Client: How does a binder grip a largely helical surface where greasy and aromatic side chains alternate with arginines? My target is a Restriction endonuclease type IV Mrr domain-containing protein from Rhodobacterales, possibly just one domain.

Target sequence: MATEMELAAILCSLILGGEVEQRHYFDVVDRRHHIRVDCETDSHVVEVGFDDKRSSNDSLHQALFSANLTGKLPMIVIIDTNGFEENVQYQIETVARMTGVSYMTVTEDFLIRWQMTEPFRQNRSTLFRQVETAAVN

Starting 68-residue minibinder: MSPMALYMELLSLYIEILALIDEIQNGDGKHLPENKRRLIKAARRFFKLLDDDKEEGIRQGPTPEQLQ

The two are predicted to dock like this:
Amino acid sequence: MATEMELAAILCSLILGGEVEQRHYFDVVDRRHHIRVDCETDSHVVEVGFDDKRSSNDSLHQALFSANLTGKLPMIVIIDTNGFEENVQYQIETVARMTGVSYMTVTEDFLIRWQMTEPFRQNRSTLFRQVETAAVN
Amino acid sequence: MSPMALYMELLSLYIEILALIDEIQNGDGKHLPENKRRLIKAARRFFKLLDDDKEEGIRQGPTPEQLQ
């Protein structure tokens, strides 16, 4: 059974190609503060949530502030482990669309499938060439 | 498709593809046209499974058109 940390790492590292738990610093009136971005790619700062663990307002706030601080595009990904209410999903997606935050959901089973089948994807181009060579000759 | 079911089907196809490549390249040639046909079919299924799983898994939320 995959932990929330393992699921977030699958999403961030294997699917999005990013780095987990990146820190960024800023100063407010003589004091240095930091935020922690759940997943960061070259182009995006990504807030990763679970369907029951974080309110939509917290996720939108974090994504937008992180985007402003880093100059990257904001994104929210919700990992759905228990079924996501359509009303809640509609509200989050609507506000994300209004504010320019990319929004997606993925299921726990998809992340587990992705991790389990990763070796096949790592060998994809090599296998494709082997098939072409054998089939042509 | 469950994680185990997808894994097992991909593994089965992967093993079949490698076995067919070996037979085509190193075998006696008796069934070459059939083995090439089987190879192409297995490879198409293998890559389609990978592509379809990615597309299905990332697009689970409603689209703007679905929300109106």

Consultant: It has to cover the nonpolar patches while accommodating the charges. Every structure and binding outcome here is computed, not measured. Each variant alters the binder and is compared with the running best, initially your starting design.

Client: Leu50, in the binder's second helix, rests against target Arg121. What does Leu50Val do to affinity?

Consultant: Lowers it, by prediction. Valine still meets Arg121, but its shorter, branched shape may fit less well.

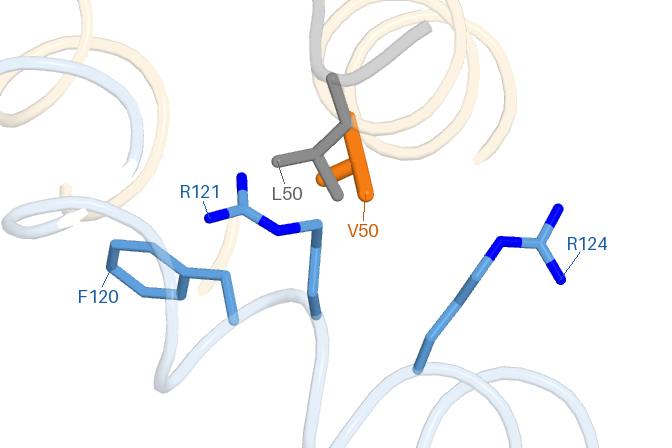
Leu50Val near target Phe120, Arg121 and Arg124, with the old side chain gray, the new one orange and target residues blue. Only one of the repeated predictions is pictured each time, with dashes for its possible hydrogen bonds; some don't hold up in repeat predictions, and the text doesn't count them.

Client: Would Leu50Ile help or hurt that same Arg121 contact and the overall interaction?

Consultant: Hurt binding, the model says, although the contact remains. Isoleucine and valine both branch next to the backbone, which probably suits this helical position less than leucine's shape.

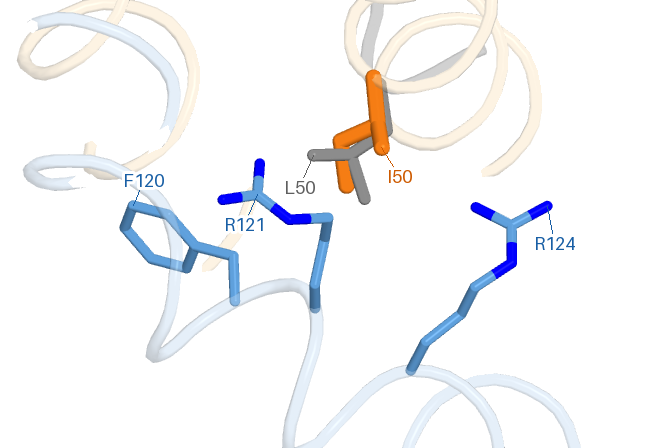
Leu50Ile beside target Phe120, Arg121 and Arg124.

Client: Leu11, in the first helix, touches target Phe120. Is Leu11Met favourable?

Consultant: Neutral, as predicted. Methionine covers the same ring, apparently an adequate nonpolar substitute. The starting design stays.

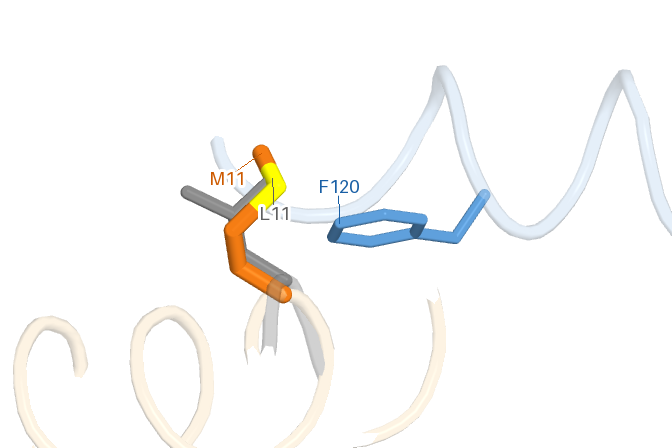
Leu11Met with target Phe120.

Client: Leu10 contacts target Thr117 and Phe120, while Asp51 pairs with target Arg124. What follows from Leu10Thr+Asp51Leu?

Consultant: Decline, and a large one in the model. Threonine keeps both partners with less nonpolar surface, while Leu51 loses the salt bridge and only grazes Arg124. Either could be responsible.

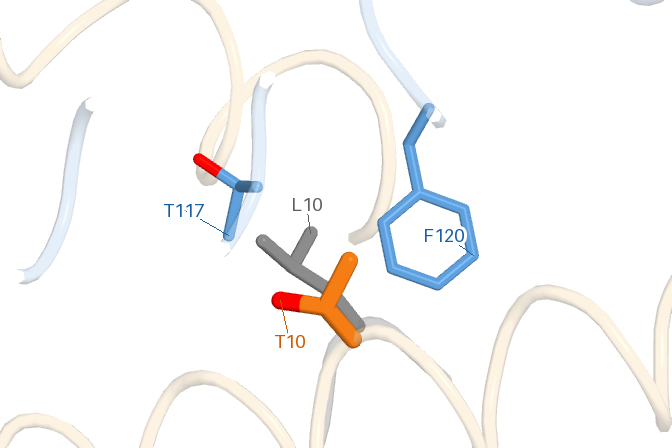
Leu10Thr with target Thr117 and Phe120.

Client: Asp53, in the second helix, lies against target Phe110 and forms a salt bridge with Arg113. Tell me what Asp53Leu does to affinity.

Consultant: Raises it greatly, by prediction, making this the running best. Leucine contacts target Phe110, Arg113, Trp114 and Thr117, while binder Glu56 takes over the salt bridge. The aromatic-lined patch probably prefers a hydrocarbon to a carboxylate.

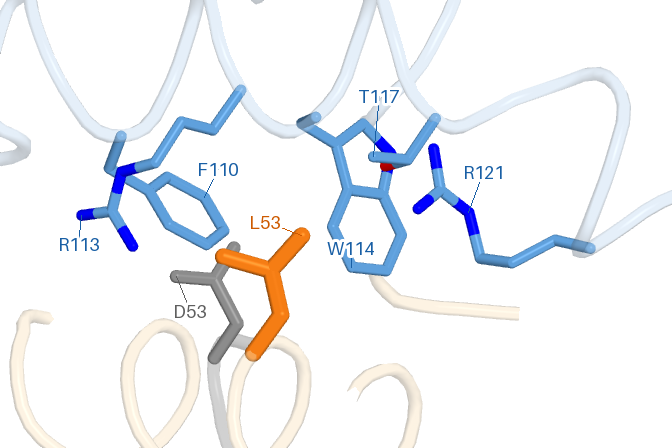
Asp53Leu among target Phe110, Arg113, Trp114, Thr117 and Arg121.

Client: Phe46, in the second helix, meets target Phe120 and Leu127. Leu67, in the tail, now touches target Ile15, Phe110 and Trp114. Would Phe46Tyr+Leu67Val help or hurt?

Consultant: Hurt, according to the prediction. Tyrosine keeps both partners, but valine finds no lasting contact. Lost tail anchoring is a plausible cause, though neither replacement is isolated.

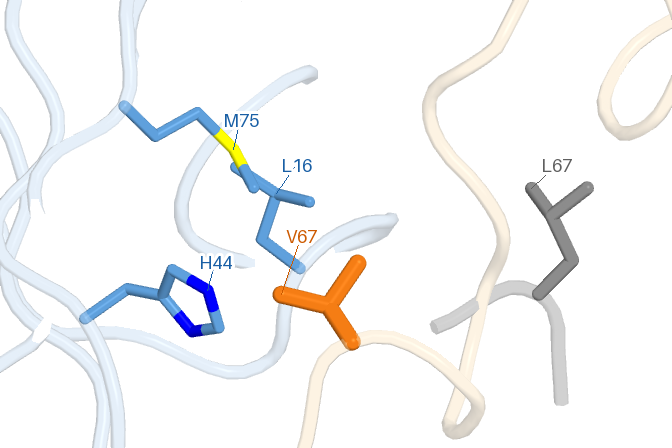
Leu67Val with target Leu16, His44 and Met75, the old binder laid onto the new pose.

Client: Ile40, in the second helix, sits against target Ala135. Is Ile40Met favourable?

Consultant: Neither favourable nor harmful in the model, so Ile40 stays. Methionine only brushes target Val131 and Ala135, suggesting that close packing here matters little.

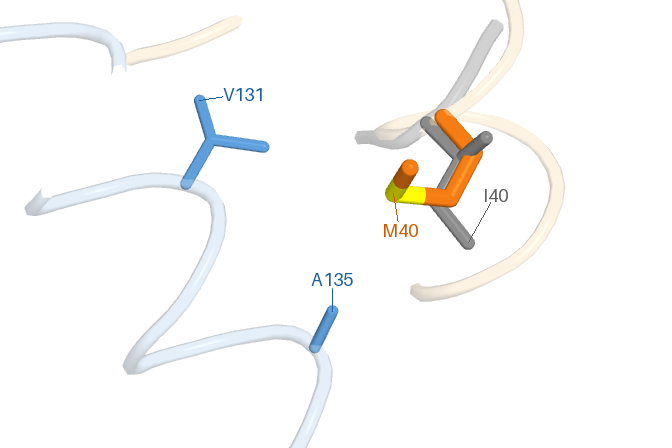
Ile40Met near target Val131 and Ala135.

Client: Phe46 touches target Phe120 and Leu127, and neighbouring Phe47 touches target Arg124, Leu127 and Phe128. A verdict on Phe46Tyr+Phe47Tyr?

Consultant: Improvement, as computed, and both tyrosines join Leu53 in the running best. Tyr46 keeps its packing and adds a hydrogen bond to Phe120's backbone. Tyr47 retains Arg124 and Phe128 but leaves Leu127. The new bond may help, but the credit belongs to the pair.

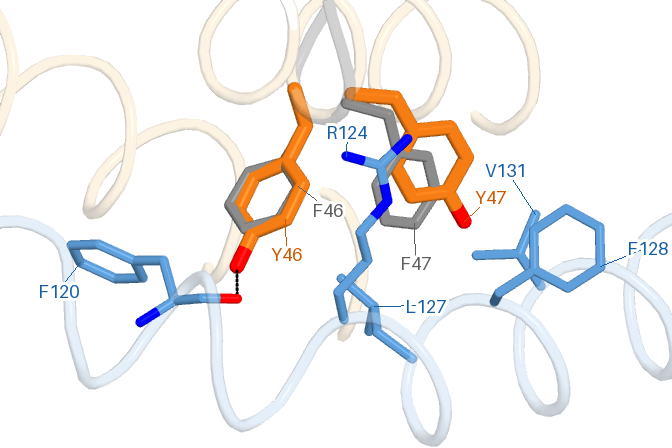
Phe46Tyr+Phe47Tyr with target Phe120, Arg124, Leu127, Phe128 and Val131.

Client: Tyr47 lies on target Arg124 and Phe128, and the tail's Pro62 on target Ile15, Met104 and Val106. What does Tyr47Trp+Pro62Met do to affinity?

Consultant: Leaves it about unchanged, by prediction, so neither is kept. Tryptophan also reaches target Val131 and methionine reaches Phe110, while binder Leu67 loses Ile15. Gains and losses may cancel.

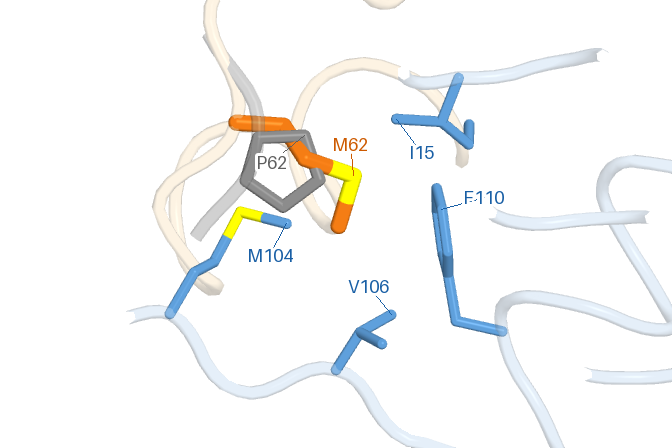
Pro62Met with target Ile15, Met104, Val106 and Phe110.

Client: Tyr47 has those same partners, and Leu53 nestles among target Phe110, Arg113, Trp114 and Thr117. Would Tyr47Phe+Leu53Asn help or hurt?

Consultant: Hurt badly, the model says. Phe47 regains target Leu127, but Asn53 touches only Arg113. Binder Glu56 loses its salt bridge and Tyr46 its hydrogen bond. I suspect the small polar amide leaves the aromatic patch uncovered, though the reversal at 47 may contribute.

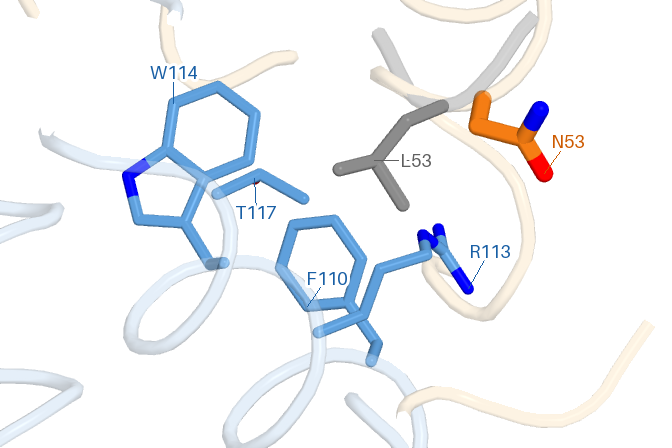
Leu53Asn with target Phe110, Arg113, Trp114 and Thr117.

Client: Leu10 covers target Thr117 and Phe120, while Tyr46 bonds to Phe120's backbone and leans on that residue and Leu127. Is Leu10Arg+Tyr46Phe favourable?

Consultant: No, strongly unfavourable by prediction, and the binder cannot be placed reliably, so the new contacts are unknown. Earlier designs accommodate Phe46, which casts suspicion on a long, charged arginine in a nonpolar spot.

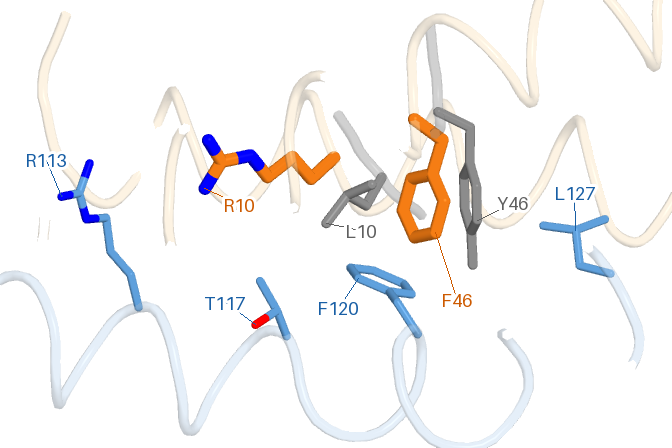
Leu10Arg+Tyr46Phe with target Arg113, Thr117, Phe120 and Leu127.

Client: Leu6, early in the first helix, contacts target Arg113 and Thr117. Describe the consequence of Leu6Ser.

Consultant: Decline, predicted to be steep. Serine keeps Arg113 but loses Thr117. It is probably too small and polar to replace leucine's packing, despite new backbone hydrogen bonds elsewhere.

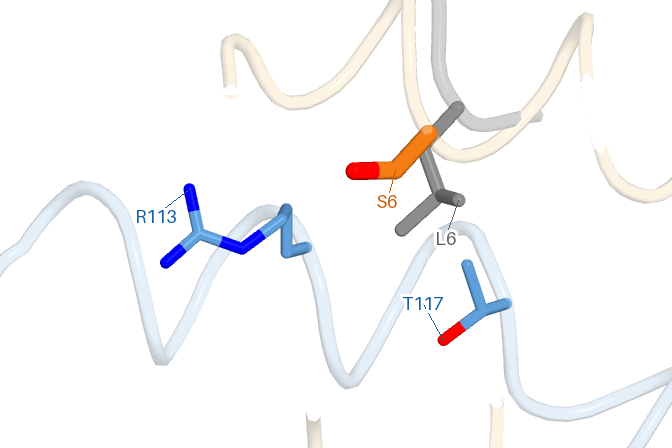
Leu6Ser with target Arg113 and Thr117.

Client: Gln60, ending the second helix, hydrogen-bonds to target Thr107's side chain and backbone and lies against Phe110. Tell me what Gln60Asn does to affinity.

Consultant: Lowers it sharply in the model. Asparagine loses those contacts and only skims target Thr105, while binder Pro62 leaves Val106. The same amide, one carbon shorter, apparently cannot reach.

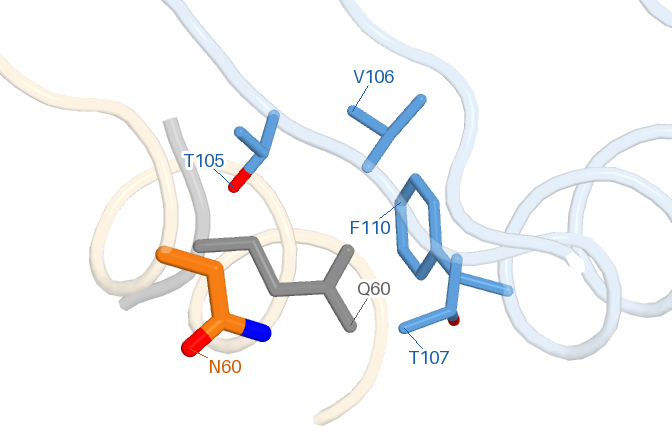
Gln60Asn near target Thr105, Val106, Thr107 and Phe110.

Client: Back to Leu53, amid target Phe110, Arg113, Trp114 and Thr117. Would Leu53Glu help or hurt?

Consultant: Hurt greatly, as computed. Glutamate forms a salt bridge with Arg113 and still touches both aromatics, but loses Thr117, and binder Glu56 gives up its own bridge. The charge pair seems merely to move, while a carboxylate crowds a greasy patch.

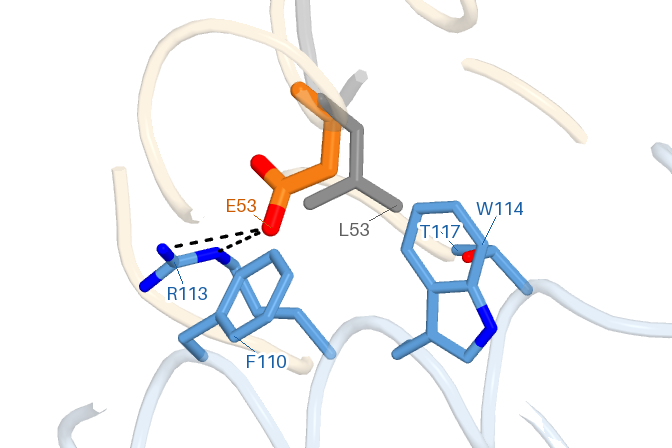
Leu53Glu with target Phe110, Arg113, Trp114 and Thr117.

Client: With Leu11 on target Phe120 and Leu53 in that same patch, is Leu11Val+Leu53Gln favourable?

Consultant: No, the prediction is much worse. Valine hardly reaches Phe120. Glutamine touches Trp114 and hydrogen-bonds to Thr117, but abandons Phe110 and Arg113. Both give up nonpolar contact, so both may contribute.

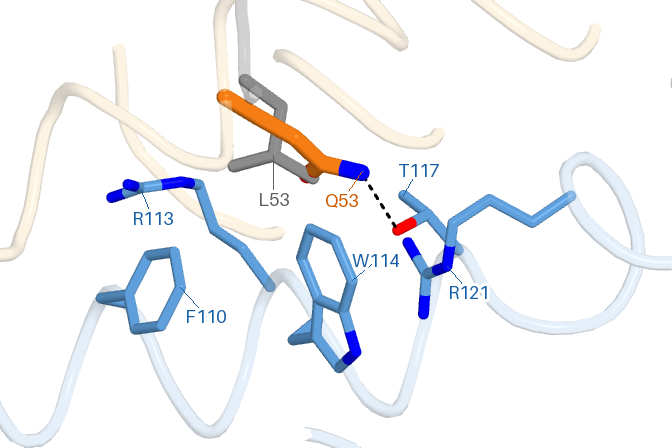
Leu53Gln with target Phe110, Arg113, Trp114, Thr117 and Arg121.

Client: Leu39, in the second helix, meets target Val131 and Ala135. A verdict on Leu39Phe?

Consultant: Decline, by prediction. The ring contacts target Phe128, Val131 and Glu132, but binder Ile21 loses Val131 and Ala134, and Ile24 also loses Ala134. Its bulk may push the first helix away.

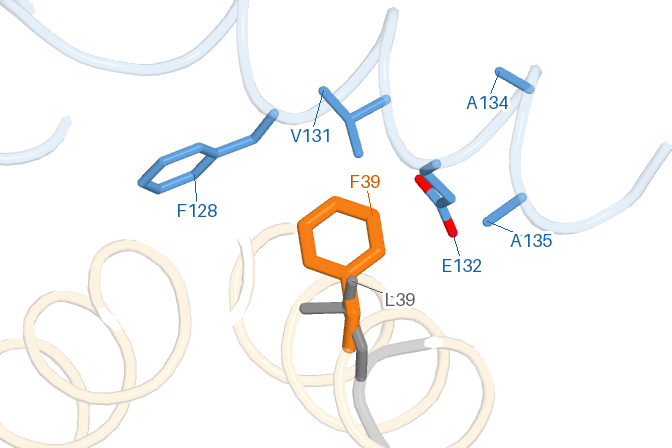
Leu39Phe with target Phe128, Val131, Glu132, Ala134 and Ala135.

Client: Leu10 rests on target Thr117 and Phe120, and Gln60 holds target Thr107 and Phe110. What does Leu10His+Gln60Gly do to affinity?

Consultant: Lowers it greatly, the model says. Histidine keeps both partners but is more polar. Glycine has no side chain to hold Thr107 and only grazes target Tyr103 and Met104. Losing glutamine's bonds fits the asparagine result, though histidine may share the blame.

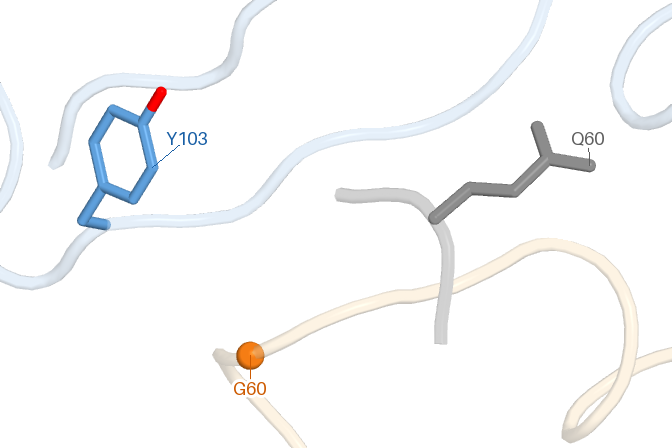
Gln60Gly near target Tyr103, the old binder laid onto the new pose.

Client: Which design comes out best overall?

Consultant: The one carrying Phe46Tyr+Phe47Tyr+Asp53Leu. It is predicted to bind far better than the start, with a confidently modelled interface.

Final sequence: MSPMALYMELLSLYIEILALIDEIQNGDGKHLPENKRRLIKAARRYYKLLDDLKEEGIRQGPTPEQLQ

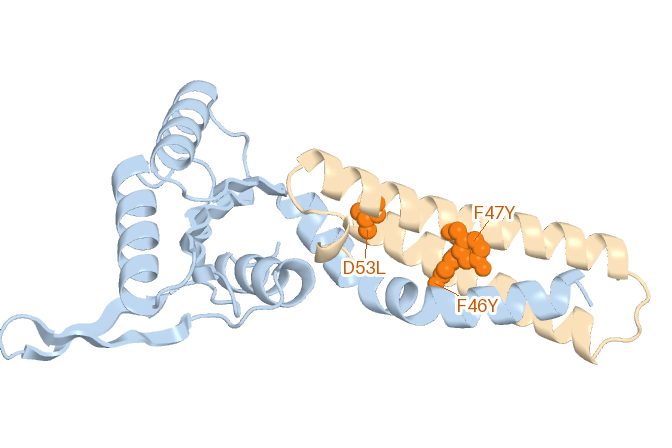
The final complex, with the target pale blue, the binder pale orange and side chains that differ from the start as orange spheres.

Client: So what does this target want?

Consultant: The predictions favor leucine at binder position 53, against target Phe110 and Trp114, with Glu56 pairing with Arg113. They favor leucines at 6 and 50, glutamine at 60 to reach target Thr107, and tyrosines together at 46 and 47. Leu10, Asp51 and Leu67 look worth keeping, though the evidence comes only from paired replacements. Positions 11 and 40 tolerate methionine.

They disfavor polar or charged residues at 53 and probably 10, shortening at 6 or 60, branching next to the backbone at 50, and a bulky ring at 39.